Researcher: The target is the tail-completion protein from unclassified Caudoviricetes.

Target sequence: MSVRISQIVRMLKGVKLNFPVYSDYIPEGVTVPAVAVTNITNGHNRAIEGVKYGGSSMWRVTVVARRTNDVESIVESIEKLDNTKNADFQKIKAWLVTFEPKAPMQKSRRAFVDVQVYE

Starting minibinder: MERRVRAGIRRAARFIRRADFRDPRNSERARRLLLRLADVLAEGGPEGAYAARAMRQELEWKRENGLMDRKGARRVARRFRRARRHVFEEQ

Folding the sequences together gives this model.
Amino acid sequence: MSVRISQIVRMLKGVKLNFPVYSDYIPEGVTVPAVAVTNITNGHNRAIEGVKYGGSSMWRVTVVARRTNDVESIVESIEKLDNTKNADFQKIKAWLVTFEPKAPMQKSRRAFVDVQVYE
Amino acid sequence: MERRVRAGIRRAARFIRRADFRDPRNSERARRLLLRLADVLAEGGPEGAYAARAMRQELEWKRENGLMDRKGARRVARRFRRARRHVFEEQ
């Protein structure tokens, strides 16, 4: 695995996400807003997208905040990575997957953004 | 196909810029314009179909949460611009 989570965290800090970034899931009881990042590309799960770009890695960013406006603002910040590059990646693609429908009695809101990075 | 998507984006952007969103009928009109645009985008192959599905889900989420004001509609329009580039210019 050539892309490390620290590179993804650094990338997210580059778009002014100044709150915690967690691996795989947002732990119970943490203060929101928060994000989690999960590597979801292993070639087999994203074969069409991964094969098209070779050497690429796809990461799902889970966004959690109390207010829908905050979730949307954070998603928009992550989307600014689309069609950019940085010291770690020659190309970055970012797109909204979905805003999760709220379950009854749920206090927080969740959205998913996929980010594909190319070495 | 790309011309139809570009024309649809321009039409939606013009409406979103000019309409009085204090009138809830204009929020619904903007939503319907963007839904028709998703239908056009869906004809752009697998990438277009994926993007269209995401756009339709966002539009429903915004409707359910009262987020189809001018700012919300502009955000969707920007996502359509990104989707157009991805589907047609970056292949």

Modeller: All structures and binding outcomes here are computed, not measured.

Researcher: The starting binder is our first parent. What comes of A to V at position 54, K to A at 62 and D to N at 69?

Modeller: Together they are predicted to be very harmful. In the parent's third helix, A54 grazes target V97 and K62 forms a salt bridge with target E72; its loop residue D69 has no lasting contact. The mutant cannot be placed reliably, and no single replacement can be blamed.

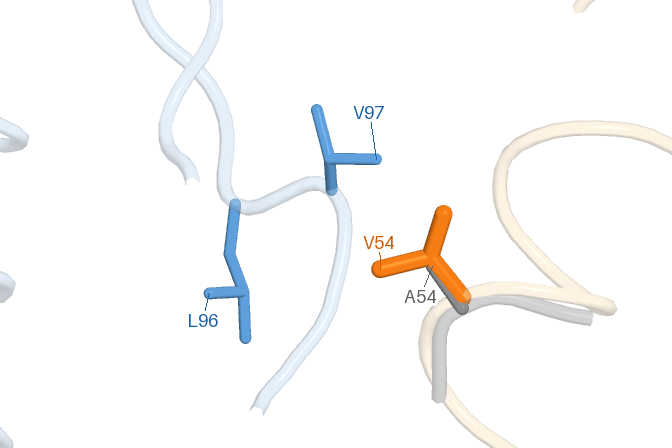
A to V at binder position 54 beside target L96 and V97, with the old side chain gray, the new orange and target residues blue. These views use one predicted model apiece and draw its polar contacts as dashes; some don't hold up in repeat predictions, and the text doesn't count them.

Researcher: And Q to Y at position 57, in helix 3?

Modeller: It is predicted to be strongly harmful. Binder Q57 hydrogen-bonds to target T98. A bulky ring may not fit there, though the mutant gives no dependable structure to check.

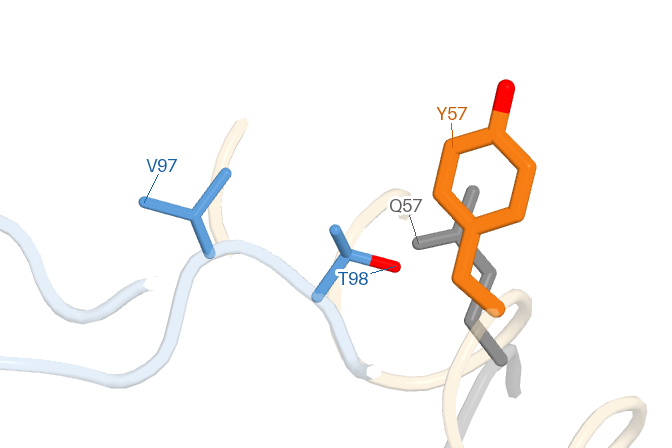
Q to Y at binder position 57, with target V97 and T98.

Researcher: What about L to F at loop position 67?

Modeller: That is predicted to be very harmful, leaving the binding mode uncertain. Binder L67 only brushes target T68, N69 and E72, which does little to explain so large a loss.

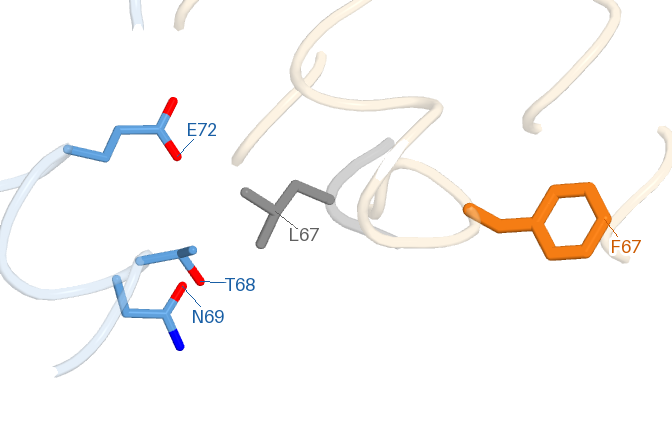
L to F at binder position 67, overlaid on the parent's pose, with target T68, N69 and E72.

Researcher: Suppose we combine R to L at position 4, L to V at 67 and M to A at 68.

Modeller: The combination is predicted to be severely harmful. Binder R4, in helix 1, and M68, in the loop, have no stable target partners, and L67 has only glancing ones. Without a trustworthy mutant complex, the cause stays open.

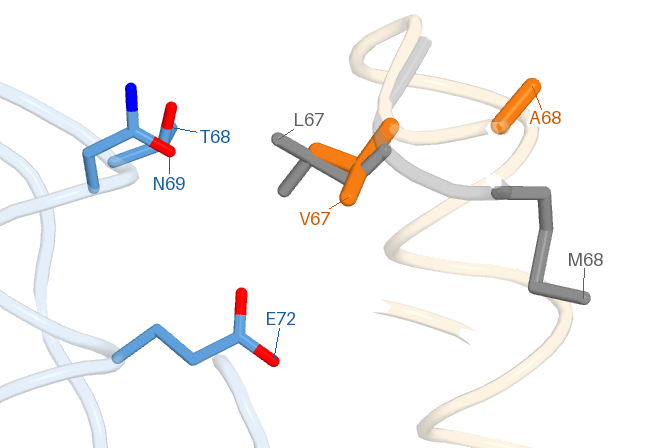
L to V at binder position 67 and M to A at 68, overlaid on the parent's pose, with target T68, N69 and E72.

Researcher: In helix 4, how does R to H at position 82 fare?

Modeller: Histidine is predicted to be very harmful. Binder R82 lightly meets target E79 and D82, and the mutant has no reliable placement. Histidine is mostly neutral, so attraction to those acids may be lost.

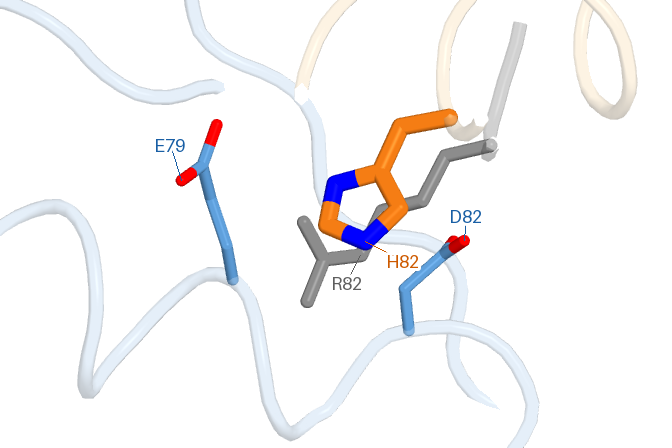
R to H at binder position 82, with target E79 and D82.

Researcher: And R to S at position 82?

Modeller: This is predicted to be harmful, so the starting design remains the parent. Serine just skims target D82, although binder N65 gains contact with target T68 and binder R78 pairs with target E79. Both replacements suggest that position 82 prefers a long, positive side chain.

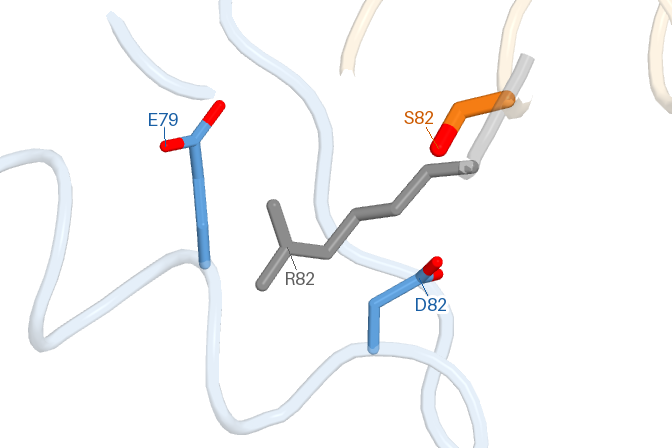
R to S at binder position 82, with target E79 and D82.

Researcher: What does E to N at position 58, in helix 3, do?

Modeller: It is predicted to be helpful, and this mutant becomes the parent. Binder E58 lies against target F99 but close to the like-charged E72. Asparagine keeps F99, adds target L96 and presumably relieves the repulsion. Binder E47, Y50 and W61 also gain contacts with target R46, H44 and E72, respectively.

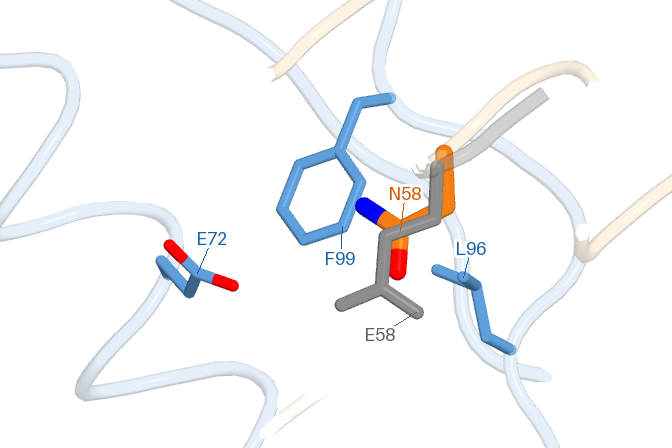
E to N at binder position 58, with target E72, L96 and F99.

Researcher: Next, R to P at position 22, Q to E at 57 and N to R at 58?

Modeller: That set is predicted to be harmful. Binder loop position 22 has no steady contact either way, and E57 retains the hydrogen bond to target T98. Binder R58 trades packing against target L96 and F99 for a salt bridge with E79. The binder shifts, losing its packing against target R46 and H44, which may outweigh the new bridge.

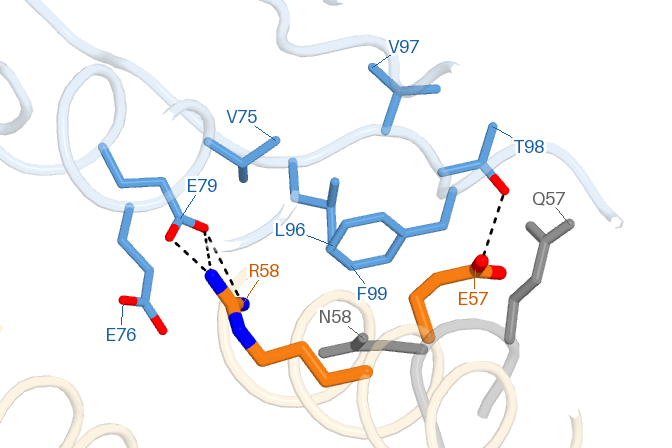
N to R at binder position 58 and Q to E at 57, with target residues including E79, L96, T98 and F99.

Researcher: How about K to Y at position 62?

Modeller: Tyrosine is predicted to be very helpful, and is carried forward. Lysine's salt bridge to target E72 becomes a hydrogen bond, while the ring rests against both E72 and F99, seemingly suiting a spot where an acid adjoins an aromatic residue. The binder shifts: its Y50 meets target L96, its A51 meets target W95, and its N58 hydrogen-bonds to the target's V97 backbone. Some contacts go, including binder Q57's hydrogen bond to target T98.

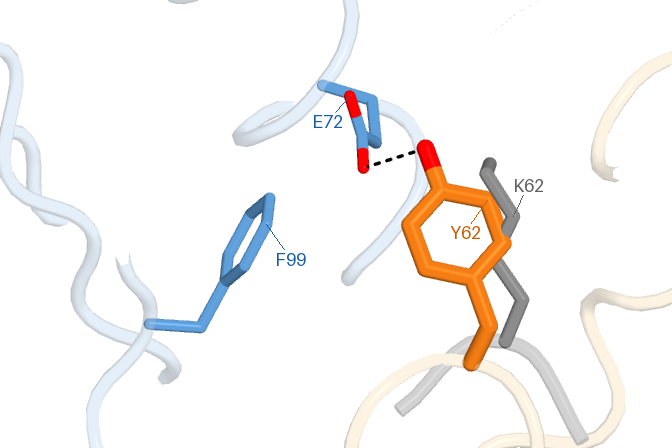
K to Y at binder position 62, with target E72 and F99.

Researcher: What follows from E to N at position 47, in helix 3?

Modeller: The replacement is predicted to be harmful. Binder E47 lies against target N45 and forms a salt bridge with R46. Shorter, uncharged asparagine holds neither contact.

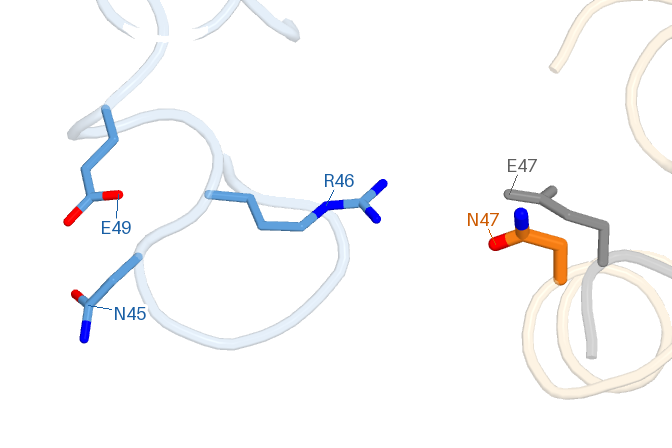
E to N at binder position 47, with target N45, R46 and E49.

Researcher: And H to L at position 86, in helix 4?

Modeller: Leucine is predicted to be highly harmful. Binder H86 hydrogen-bonds to target D82 and nestles among D82, K93 and W95. Leucine keeps only W95, and the recently gained contacts of binder Y50, A51 and N58 disappear. Hydrophobic contact alone appears insufficient here.

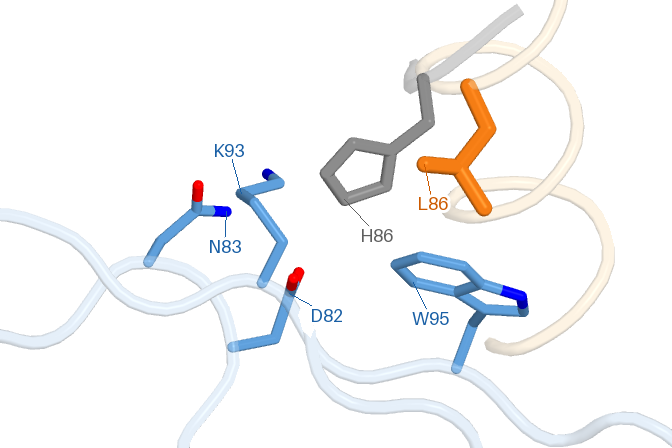
H to L at binder position 86, with target D82, N83, K93 and W95.

Researcher: Consider E to Q at position 43, E to L at 47 and E to A at 60.

Modeller: These are predicted to be helpful together, and all three enter the parent. Binder positions 43, in helix 2, and 60, in helix 3, have no persistent target contact before or after. Position 47 exchanges target N45 and R46 for the hydrophobic V51 and W95, while binder Y50 gains target I48. Burying that surface could explain the gain, but leucine's share is not isolated.

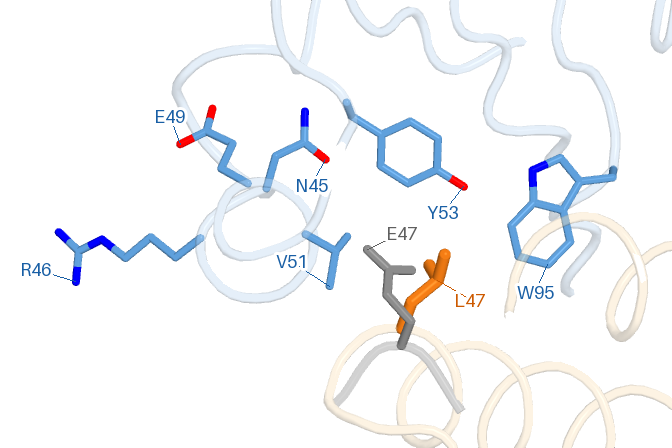
E to L at binder position 47, with target residues including N45, R46, V51 and W95.

Researcher: What of Y to I at position 50, in helix 3?

Modeller: It is predicted to be harmful. Binder Y50 sits against target I48 and L96 and hydrogen-bonds to D114. Isoleucine, lacking that reach and the hydroxyl, sustains none of this. The binder moves, and its L47 and A51 lose their hydrophobic partners too.

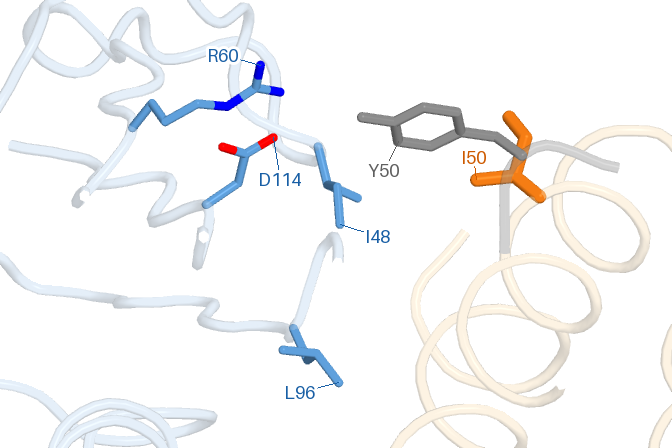
Y to I at binder position 50, with target I48, R60, L96 and D114.

Researcher: Now A to V at position 54, N to V at 58 and R to Y at 79?

Modeller: This mutant is predicted to be very harmful, with no dependable bound arrangement. In the parent, A54 skirts target V97 and T98, N58 bonds to the V97 backbone, and R79, in helix 4, bridges target E72 and E79. Crowding, a lost hydrogen bond or lost charge could each contribute.

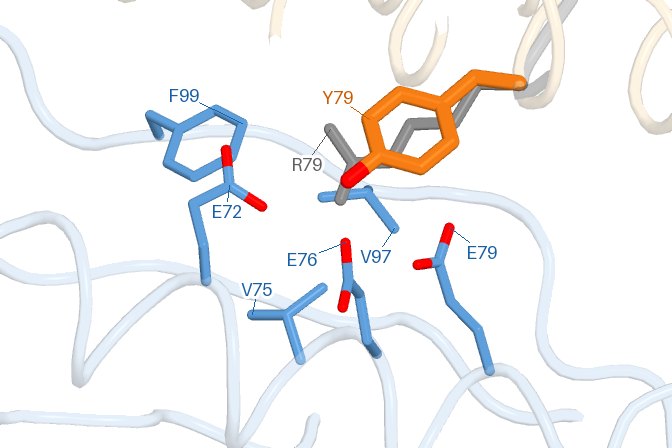
R to Y at binder position 79, overlaid on the parent's pose, with target residues including E72, E79 and V97.

Researcher: And N to Q at position 58, R to Y at 75 and R to T at 85?

Modeller: They are predicted to be strongly harmful, and the mutant's placement is uncertain. The parent's R75 and R85, in helix 4, form salt bridges with target E76 and D82, respectively. Removing both charges may matter, as may lengthening the amide at binder position 58.

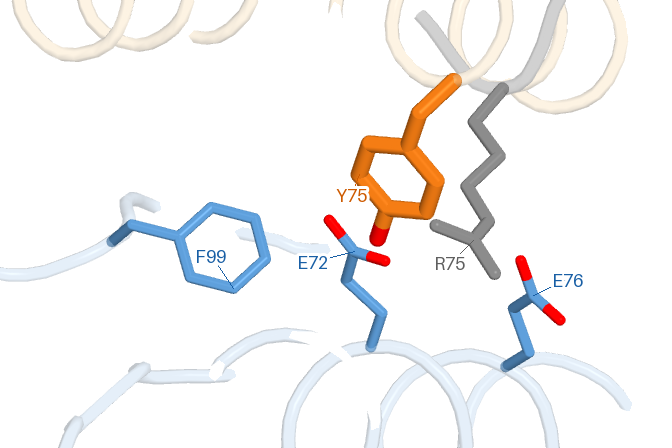
R to Y at binder position 75, with target E72, E76 and F99.

Researcher: How does Y to I at position 62 compare?

Modeller: Isoleucine is predicted to be harmful. It only grazes target E72, giving up tyrosine's hydrogen bond and its contact with target F99. New contacts from binder N65 and L67 to target T68 apparently do not compensate.

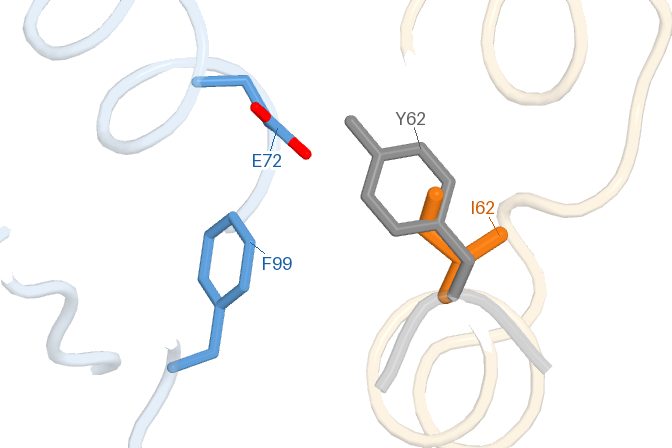
Y to I at binder position 62, with target E72 and F99.

Researcher: What about H to R at position 86?

Modeller: That is predicted to be harmful. Like leucine, arginine keeps target W95 but loses D82 and K93, and binder L47 and A51 come away from W95. Histidine's compact polar ring seems to fit better than either.

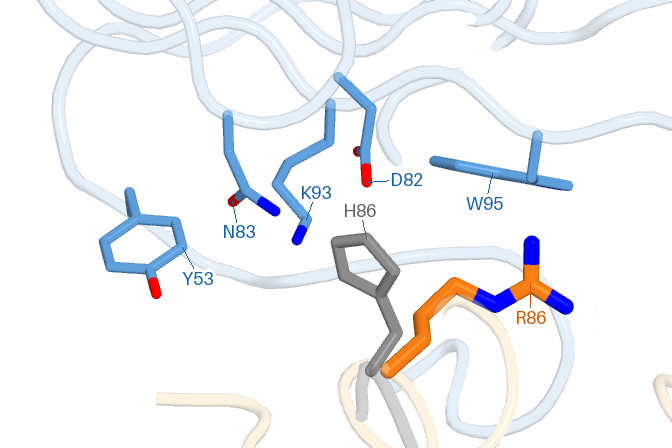
H to R at binder position 86, with target Y53, D82, N83, K93 and W95.

Researcher: Which design comes out best?

Modeller: The current parent, predicted to be far better than the start, with a confidently modelled interface. It carries E to Q at position 43, E to L at 47, E to N at 58, E to A at 60 and K to Y at 62.

Final sequence: MERRVRAGIRRAARFIRRADFRDPRNSERARRLLLRLADVLAQGGPLGAYAARAMRQNLAWYRENGLMDRKGARRVARRFRRARRHVFEEQ

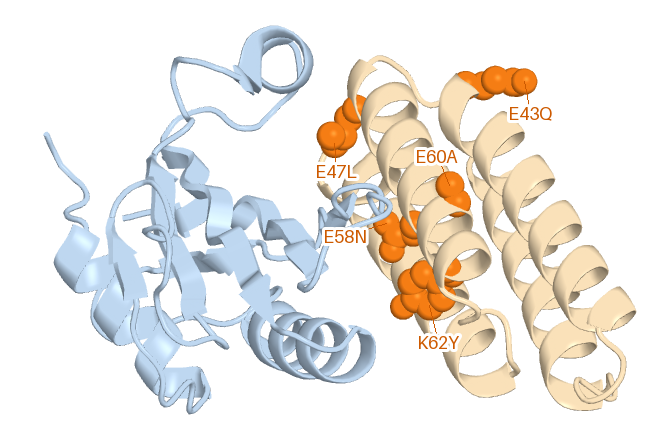
The whole final complex, with the target pale blue, the binder pale orange and side chains that differ from the start as orange spheres.

Researcher: So what does this target want from a binder?

Modeller: On binder helix 3, the predictions favor hydrophobic packing combined with hydrogen bonds. That means tyrosine at 50 for target I48, L96 and D114, asparagine at 58 for the target's V97 backbone and F99, and tyrosine at 62 for target E72 and F99. Leucine at 47, facing target V51 and W95, is favored as part of a combination. Binder Q57 lies against target T98, and binder W61, never varied, spans target T68, F99 and R109.

On helix 4, they favor keeping arginines at 75, 79, 82 and 85 opposite the target's acidic E72, E76, E79 and D82, though only position 82 is varied alone. Histidine is preferred at 86, where target D82, K93 and W95 meet.

The predictions argue against an acid at binder position 58, tyrosine at 57, phenylalanine at 67, asparagine at 47, stripping positive charge from helix 4, and trading the rings at 50, 62 or 86 for the non-aromatic side chains tried.